# A nanobody against a Rhodococcus helix-turn-helix protein

The binder covers a mostly helical surface, bordered by a short loop, on an HTH cro/C1-type domain-containing protein from an unclassified Rhodococcus. All structures and binding outcomes here come from computation, and none is measured.

The target sequence is: MPVFDLADRLRKSLRVSGMAVTEMADYLGITRETAGRYMNGHVRVPTATLRVWAMATNVPFEWLKDGVVPAELAAETQGAEPNRRTLD

The starting nanobody is: QVQLQESGGGLVQPGGSLRLSCAASGDISRINLVGWYRQAPGHQRELVAVKNNSGNTAYTESVKGRFTISRDNARKMVYLQMNSLKPEDTAVYYCNALRIFRVGGRLKMYNYWGQGTQVTVSS

Folding the sequences together gives this model.
């Protein structure tokens, strides 16, 4: 049964944001190899690293960490108006 | 453009406090992330603290509970309050700003760095 786990969300966050793995690794102060291990699910990712990853890729931390969509964001995207969170 | 200038470094005894300041030129309200990094001799630069536009923060584990990043957009300032300083905190501290910007659907990312300010924690 395929699942959408933390490793998938890490990769997705880079794809959506347009940030390369090497840019994220440089920003975090880690090697590209270590960032790759996170994105493949081989090692546990420290919570501070997840917070910074979420902030740099502009995704909610709760979604990155646990796959949970924050209630205020879910309401904005489901109902009233187009989400205009693209930075300009 | 954004230009960053740090101040507030110096020599302090273990257990002491310092507040670092970072003055920005340009529109800091469009900066996605502000942060502080440090580099000790013989080590790679490491991330210390980051703050985004929504007020969310992250700290490297070794400084949690001792350091606080803050931002004053009206004054175009970023601060790092450093309490309970240890010799291990000795480093050059750099202010950082990350601007993420869309041009015609393409994402562009700009890192801006200050020149650094020395913090030395020694008996």
């Amino acid at each position: 049964m395929p699942v959408f786990d933390l490793a998938d969300r890490l990769r997705k966050s880079l794809r959506v944001s347009g940030m390369a793995v090497t840019e994220m690794a440089d920003y975090l102060g880690i090697t590209r190899e270590t960032a790759g291990r996170y994105m493949n699910g081989h090692v546990r990712v420290p919570t501070a690293t997840l917070r910074v990853w979420a902030m740099a890729t502009n995704v909610p931390f709760e979604w990155l960490k646990d796959g949970v969509v924050p209630a205020e964001l879910a309401a904005e995207t489901q109902g009233a108006e187009p989400n205009r969170r693209t930075l300009d | 453009q954004v230009q960053l200038q740090e101040s507030g470094g110096g020599l302090v005894q273990p257990g002491g406090s310092l507040r670092l300041s970072c003055a920005a030129s340009g529109d800091i309200s469009r900066i996605n992330l502000v942060g502080w990094y440090r580099q000790a001799p013989g080590h790679q630069r490491e991330l210390v603290a980051v703050k985004n536009n929504s007020g969310n923060t992250a700290y490297t584990e070794s400084v949690k509970g001792r350091f606080t990043i803050s931002r004053d957009n009206a004054r175009k300032m970023v601060y790092l309050q450093m309490n309970s300083l240890k010799p291990e905190d000795t480093a050059v501290y750099y202010c950082n700003a990350l601007r993420i910007f869309r041009v015609g659907g393409r994402l562009k990312m700009y890192n801006y760095w200050g020149q650094g300010t020395q913090v030395t924690v020694s008996s």

Numbering runs sequentially along each chain and follows no antibody scheme. Substitutions are always in the binder. Each mutant is made from, and compared with, the best design so far, called the reference.

## Contacts across the three CDRs

Q: Binder L33 in CDR1 rests against target Y27, M55 and A56, while Y59 in CDR2 grazes target A48. Does L33->E + Y59->E hurt or help binding?

A: It is predicted to hurt badly, and the starting design remains the reference. The mutant has no reliable position on the target. A charge in place of L33 probably suits its nonpolar neighbours poorly, but either substitution could contribute.

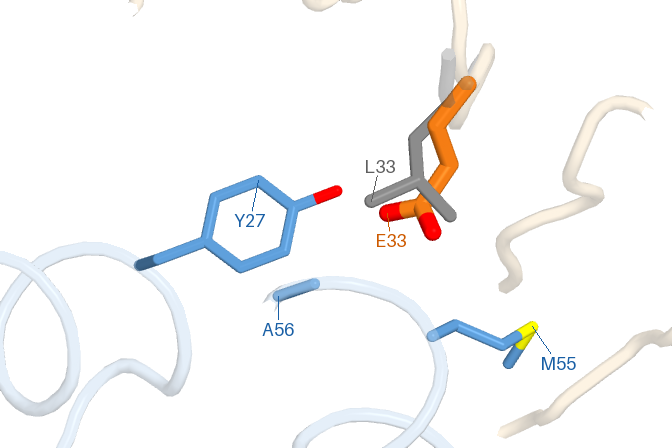
L33->E is laid onto the reference's pose near target Y27, M55 and A56, with the old side chain gray, the new one orange and target residues blue. Each close-up shows one of several predicted models, with close polar atoms joined by dashes; only those that persist from model to model count as bonds in the text.

Q: Binder V50 in CDR2 makes only faint contact with target Y27 and M55. Does V50->L cost us anything in binding?

A: Yes, much of the predicted binding is lost, and no convincing complex emerges. Leucine is also hydrophobic but reaches farther, so the space here may be tighter than the faint contacts suggest.

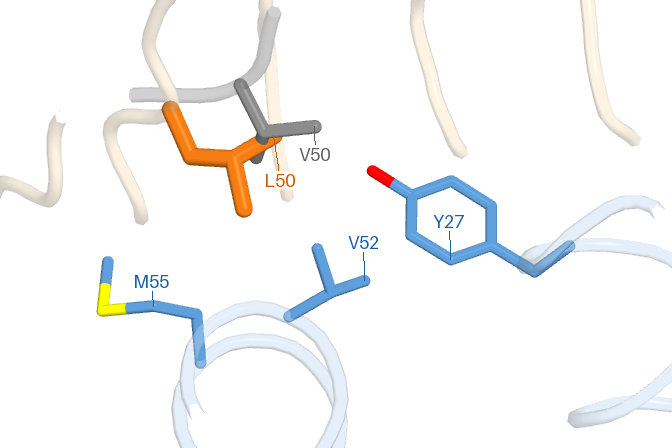
V50->L is shown with target Y27, V52 and M55.

Q: Binder K108 in CDR3 has no consistent contact with the target. What does K108->H do to the interaction?

A: It tightens the modelled interaction, and this mutant becomes the reference. H108 has no consistent contact either, so the contacts do not explain the gain. An indirect effect through loop shape or reduced positive charge is possible.

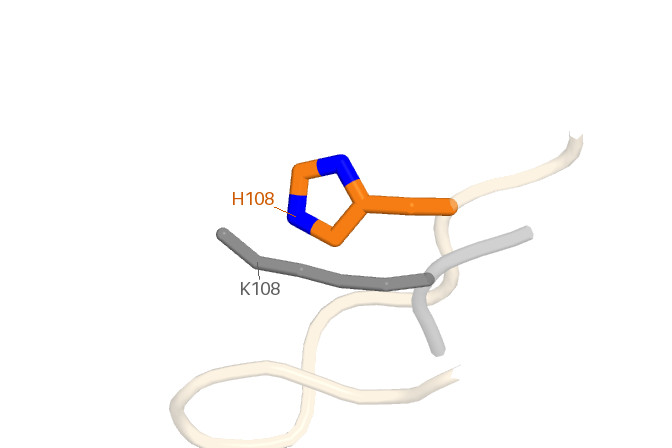
K108->H is shown with no target residue near enough to draw.

Q: Binder T57 in CDR2 brushes target R51 and M55, and L107 in CDR3 lies against G18 and M19 of the target's loop. Would T57->R + L107->E bind weaker than the reference, or stronger?

A: Much weaker, by prediction, with no dependable binding geometry. Arginine could repel target R51, and glutamate could spoil a nonpolar contact with target M19. This mutant cannot separate the two effects.

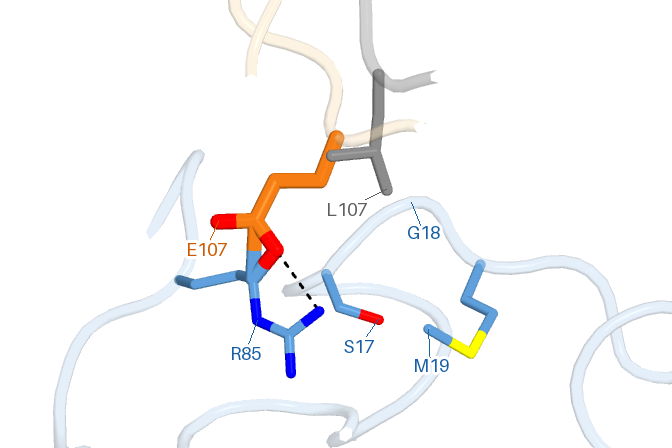
L107->E is shown with target S17, G18, M19 and R85.

## The patch around target Y27, V52 and M55

Q: In the reference, which carries H108, binder V50 sits against target V52. Does V50->I help or hurt?

A: It hurts severely in the prediction, leaving the binder's placement uncertain. Isoleucine keeps valine's branching close to the backbone and adds just one carbon, which suggests very little spare room.

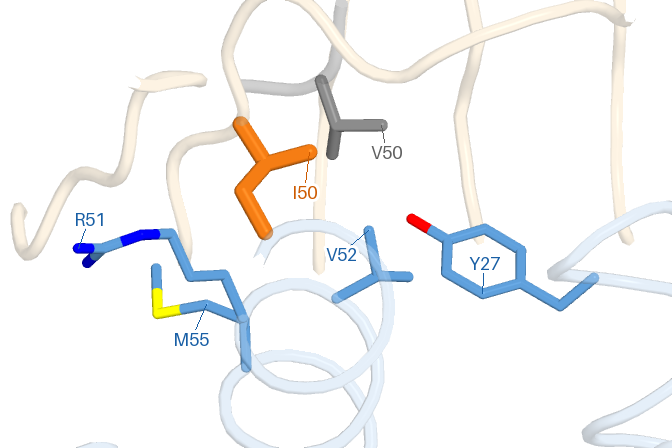
V50->I is shown with target Y27, R51, V52 and M55.

Q: V50->F puts an aromatic ring where the binder's valine meets target V52. Is there a cost in binding?

A: Yes, predicted binding falls, though less steeply than with leucine or isoleucine. The complex is again unresolved. Crowding is plausible, but size alone cannot explain why the biggest of these side chains does the least harm.

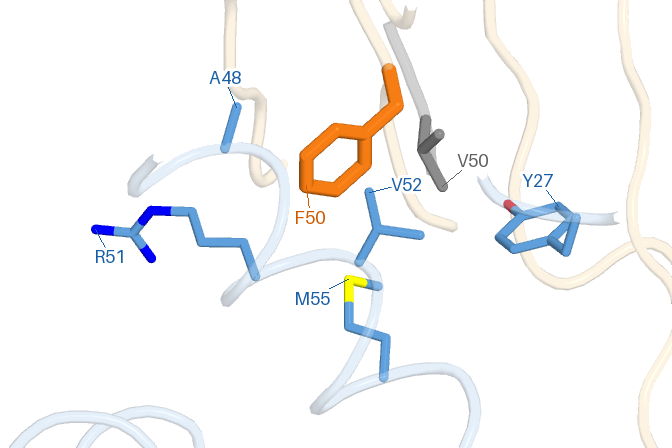
V50->F is shown with target Y27, A48, R51, V52 and M55.

Q: Binder V50 contacts target V52, and L98 in CDR3 leans on target Y27. What does V50->L + L98->Q do to the interaction?

A: It greatly loosens the computed interaction, and no trustworthy arrangement is found. V50->L already does poorly alone in the starting design, so the loss says little about glutamine at position 98.

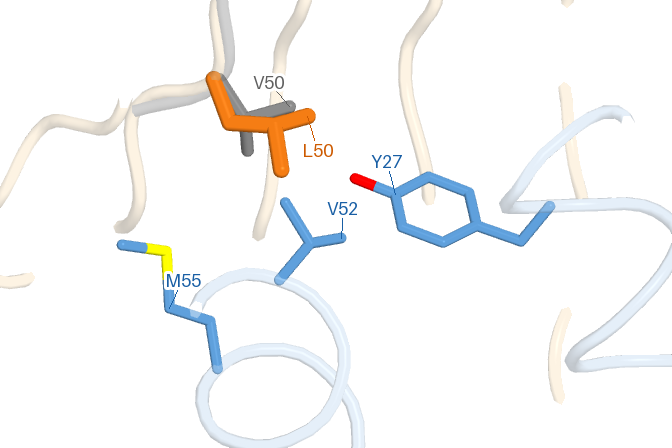
V50->L is overlaid on the reference's pose near target Y27, V52 and M55.

Q: L98->P changes only the binder leucine that touches target Y27. Would this mutant bind more weakly or more strongly?

A: Far more weakly, the prediction says, and it finds no clear seat on the target. Proline has less reach and no backbone NH, so it may both give up the tyrosine contact and distort the base of CDR3.

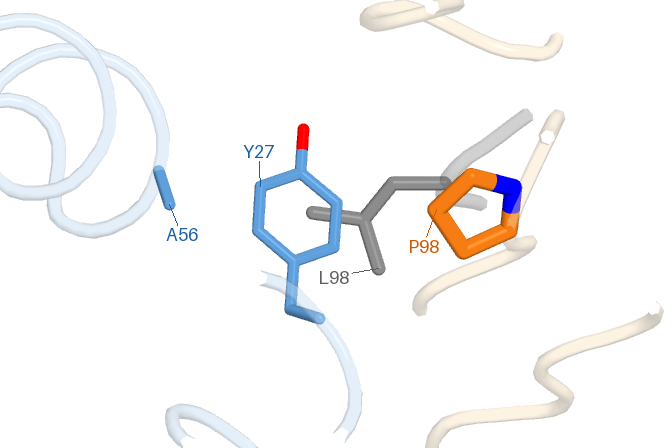
L98->P is shown with target Y27 and A56.

Q: Binder L33 lies among target Y27, M55 and A56. Does L33->V hurt or help?

A: It is expected to hurt a great deal, and the model cannot place the binder with confidence. Valine is nonpolar but shorter and differently branched, so leucine's shape seems to matter as well as its hydrophobicity.

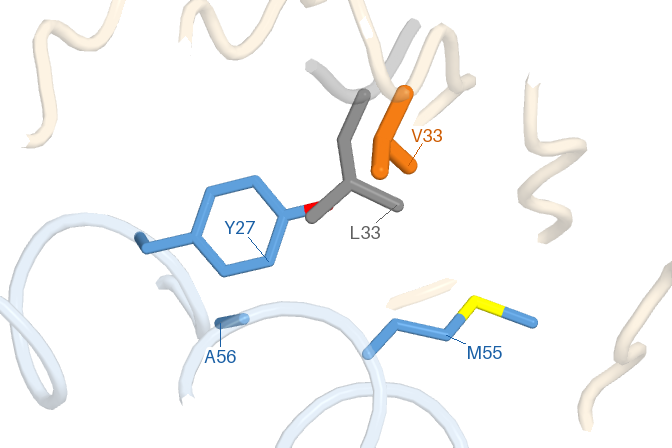
L33->V is shown with target Y27, M55 and A56.

Q: Does L98->E, at the binder's contact with target Y27, cost any binding?

A: Yes, the predicted loss is large, and the bound geometry is left in doubt. A carboxylate is costly to pull out of water and probably makes a poor substitute for leucine against an aromatic ring.

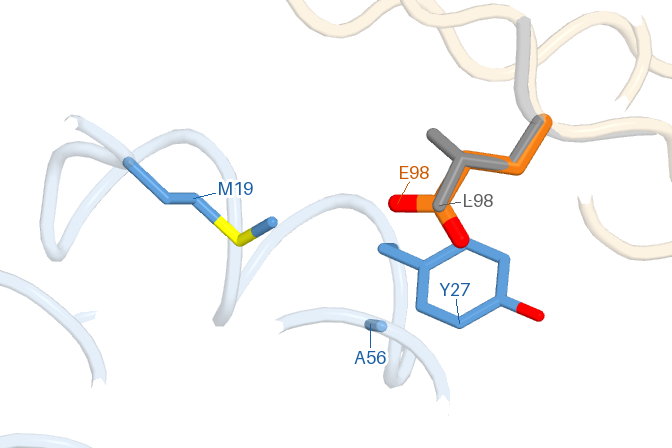
L98->E is laid onto the reference's pose near target M19, Y27 and A56.

Q: V50->M gives the binder a flexible, unbranched side chain where valine touches target V52. What happens to the interaction?

A: It loosens sharply in the model, with no credible complex. Flexibility apparently does not make up for added length. All four replacements for V50 are larger than valine and all lose ground, which is consistent with a snug site.

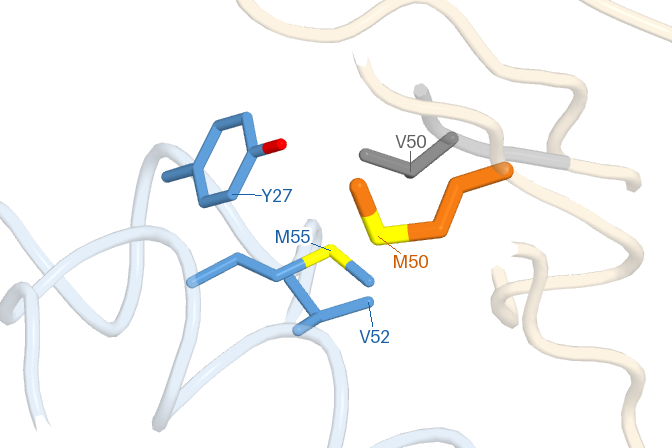
V50->M is shown with target Y27, V52 and M55.

Q: Binder L33 contacts target Y27, M55 and A56, and binder L98 also meets that tyrosine. Would L33->M + L98->F bind weaker or stronger?

A: Much weaker, most likely, as the prediction settles on no firm placement. Both new residues are hydrophobic, so a mismatch of shape is a reasonable guess, although the loss cannot be assigned to either one.

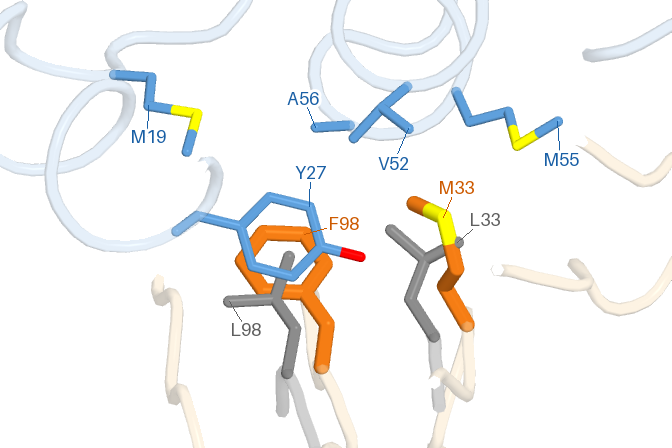
L33->M + L98->F is shown with target M19, Y27, V52, M55 and A56.

## CDR3 at target D26, and CDR2 at target A48 and M55

Q: Binder N111 in CDR3 hydrogen-bonds to target D26 and lies against target Y27. Does N111->I help or hurt?

A: It hurts heavily, by computation, and the binder has no well-defined position. Isoleucine's side chain cannot form a hydrogen bond, so it would probably leave the target's aspartate without its partner.

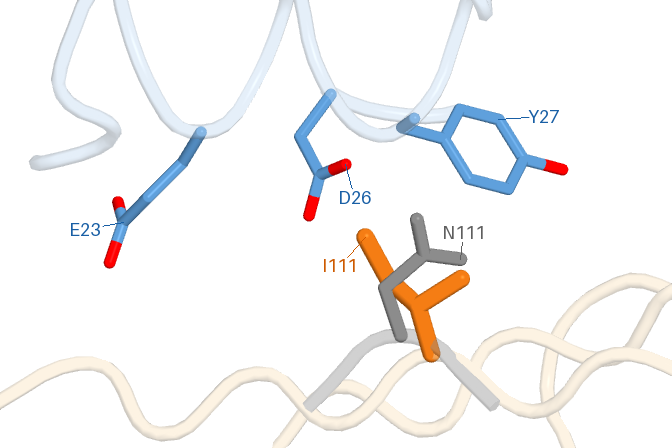
N111->I is shown with target E23, D26 and Y27.

Q: In CDR2, binder N56 skims target M55 and binder Y59 skims target A48. Does N56->E + Y59->M cost us anything?

A: No, it gains predicted binding and becomes the reference, with H108 retained. E56 and M59 touch the same target residues just as lightly as before. The contacts therefore offer no explanation, and neither substitution can be credited alone.

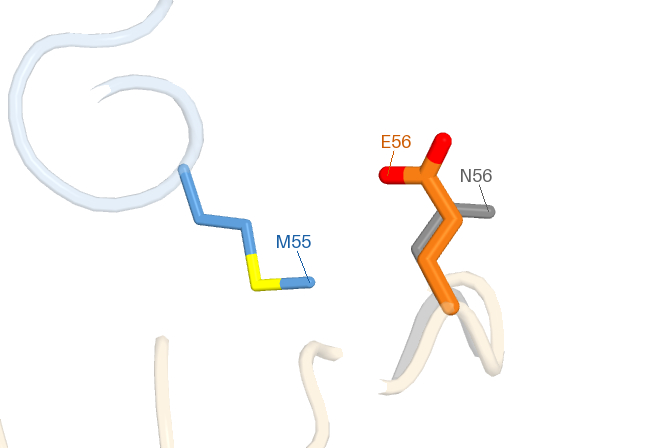
N56->E is shown with target M55.

Q: N111->Q lengthens by one carbon the binder amide that bonds to target D26 and touches Y27. What does it do to the interaction?

A: It tightens the predicted interaction, and Q111 joins H108, E56 and M59 in the new reference. Glutamine keeps both of asparagine's contacts. Elsewhere, binder H108 gains a hydrogen bond to target E23, binder L107 meets target S17, and framework Y37 settles against target Y27. Binder L33 loses contact with target Y27 and A56, and Y37 with target L28. The longer amide may let the binder shift while still holding the aspartate.

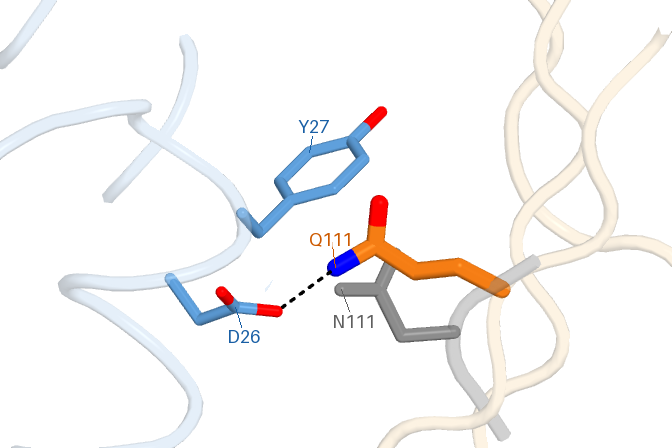
N111->Q is shown with target D26 and Y27.

Q: Binder Q111 now supplies the hydrogen bond to target D26 and the contact with Y27. Would Q111->E bind weaker or stronger?

A: Far weaker is the prediction, and no reliable complex forms in the model. Glutamate has nearly the same shape but lacks the amide's hydrogen-bond donor and likely repels target D26. Taken with the isoleucine result, this points to a need for a donor.

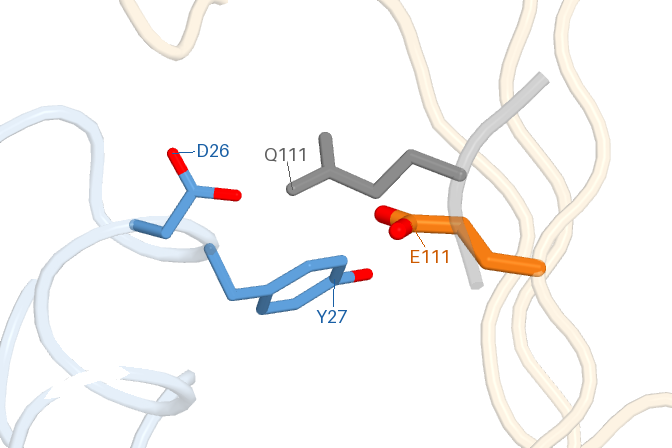
Q111->E is shown with target D26 and Y27.

## CDR3 along target Y27 and A56

Q: Binder L98 still rests on target Y27 in the reference that carries E56, M59 and Q111. Does L98->E hurt or help in this setting?

A: It again hurts badly in the prediction, with no secure placement. The same result in two backgrounds supports the idea that this spot beside the tyrosine is ill suited to a negative charge.

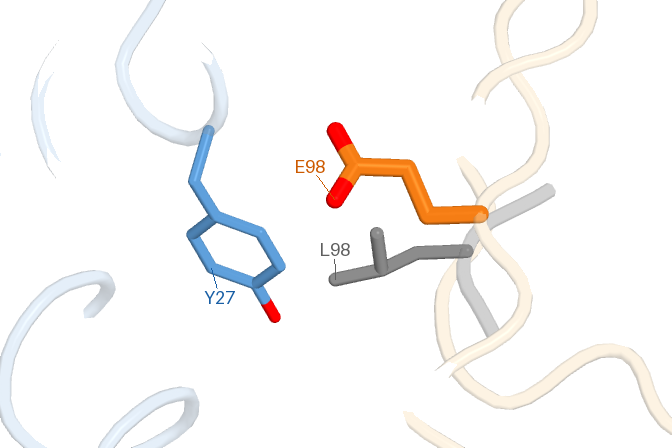
L98->E is shown with target Y27.

Q: Binder I100 in CDR3 presses against target A56. Is any binding lost with I100->N?

A: Yes, a great deal, according to the model. N100 only grazes target M19 and A56. Binder L107 loses its contact with target M19, and binder M109 its backbone hydrogen bond with target E23. Binder L33 regains target Y27 and A56, and framework L47 meets target V52, but these do not compensate. Isoleucine's nonpolar bulk may help hold the rest of CDR3 in place.

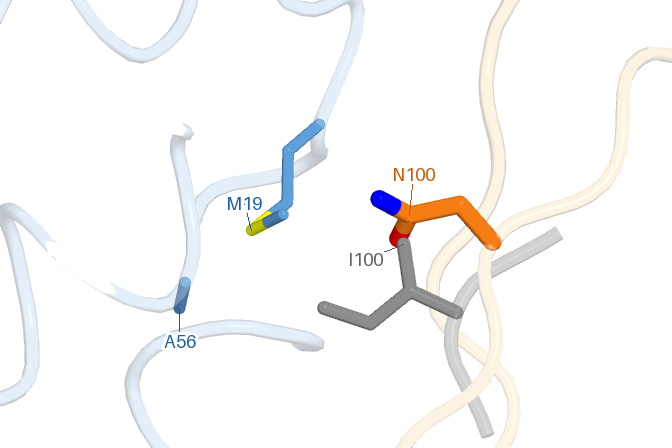
I100->N is shown with target M19 and A56.

Q: Binder N96, at the base of CDR3, has only a glancing contact with target Y27. What does N96->S do to the interaction?

A: It loosens the predicted interaction greatly, and the binder's position becomes uncertain. So light a contact hardly explains the loss; asparagine may instead support the loop's shape.

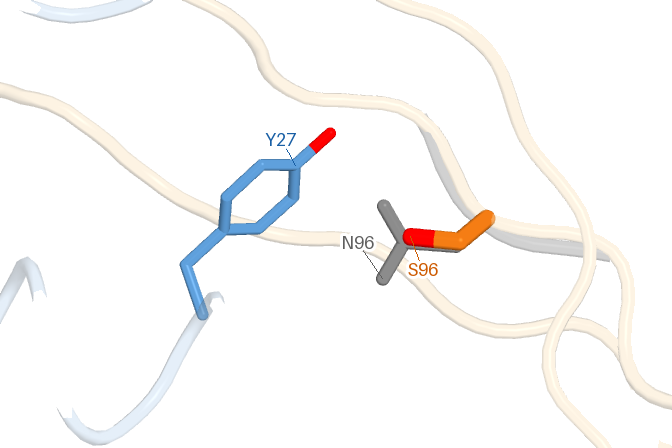
N96->S is overlaid on the reference's pose near target Y27.

## The whole interface

The best design overall carries K108->H + N56->E + Y59->M + N111->Q. It is predicted to bind far better than the starting nanobody, and its interface is modelled with confidence.

Its sequence is: QVQLQESGGGLVQPGGSLRLSCAASGDISRINLVGWYRQAPGHQRELVAVKNNSGETAMTESVKGRFTISRDNARKMVYLQMNSLKPEDTAVYYCNALRIFRVGGRLHMYQYWGQGTQVTVSS

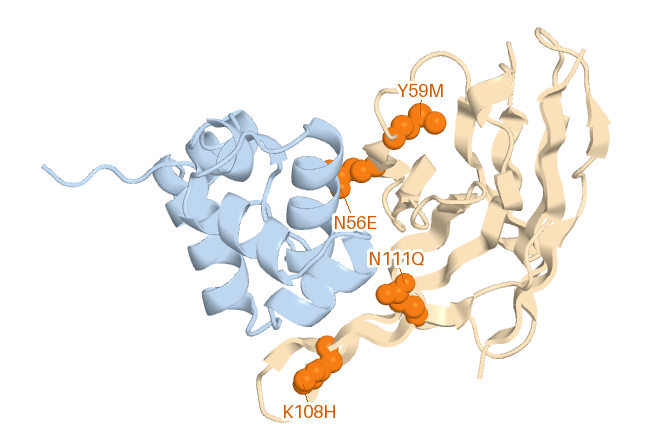
The final complex shows the target in pale blue and the binder in pale orange, with side chains that differ from the start as orange spheres.

The predictions favor a closely fitted, mostly nonpolar cover over target Y27, M55 and A56. Binder L98 lies against the tyrosine, L33 against the methionine and I100 against the alanine. Framework Y37 touches target Y27 and hydrogen-bonds to its backbone, while binder A58 meets target R51. Further along CDR3, R106 touches target G18, L107 contacts target S17 and M19 with a backbone hydrogen bond to S17, and M109 spans target M19, E23, M24 and Y27.

At the target's acidic edge, the predictions favor hydrogen-bond partners: glutamine at binder 111 for D26, and histidine at 108 for E23, which also bonds to binder M109 through a backbone hydrogen bond. E56 and M59 are favored as a pair, for reasons their light contacts do not reveal.

They argue against enlarging V50, shortening L33 or N96, putting proline or glutamate at 98, replacing I100 with asparagine, and placing isoleucine or glutamate opposite target D26. Exact fit appears to count for more than added hydrophobic bulk, even at positions that scarcely touch the target.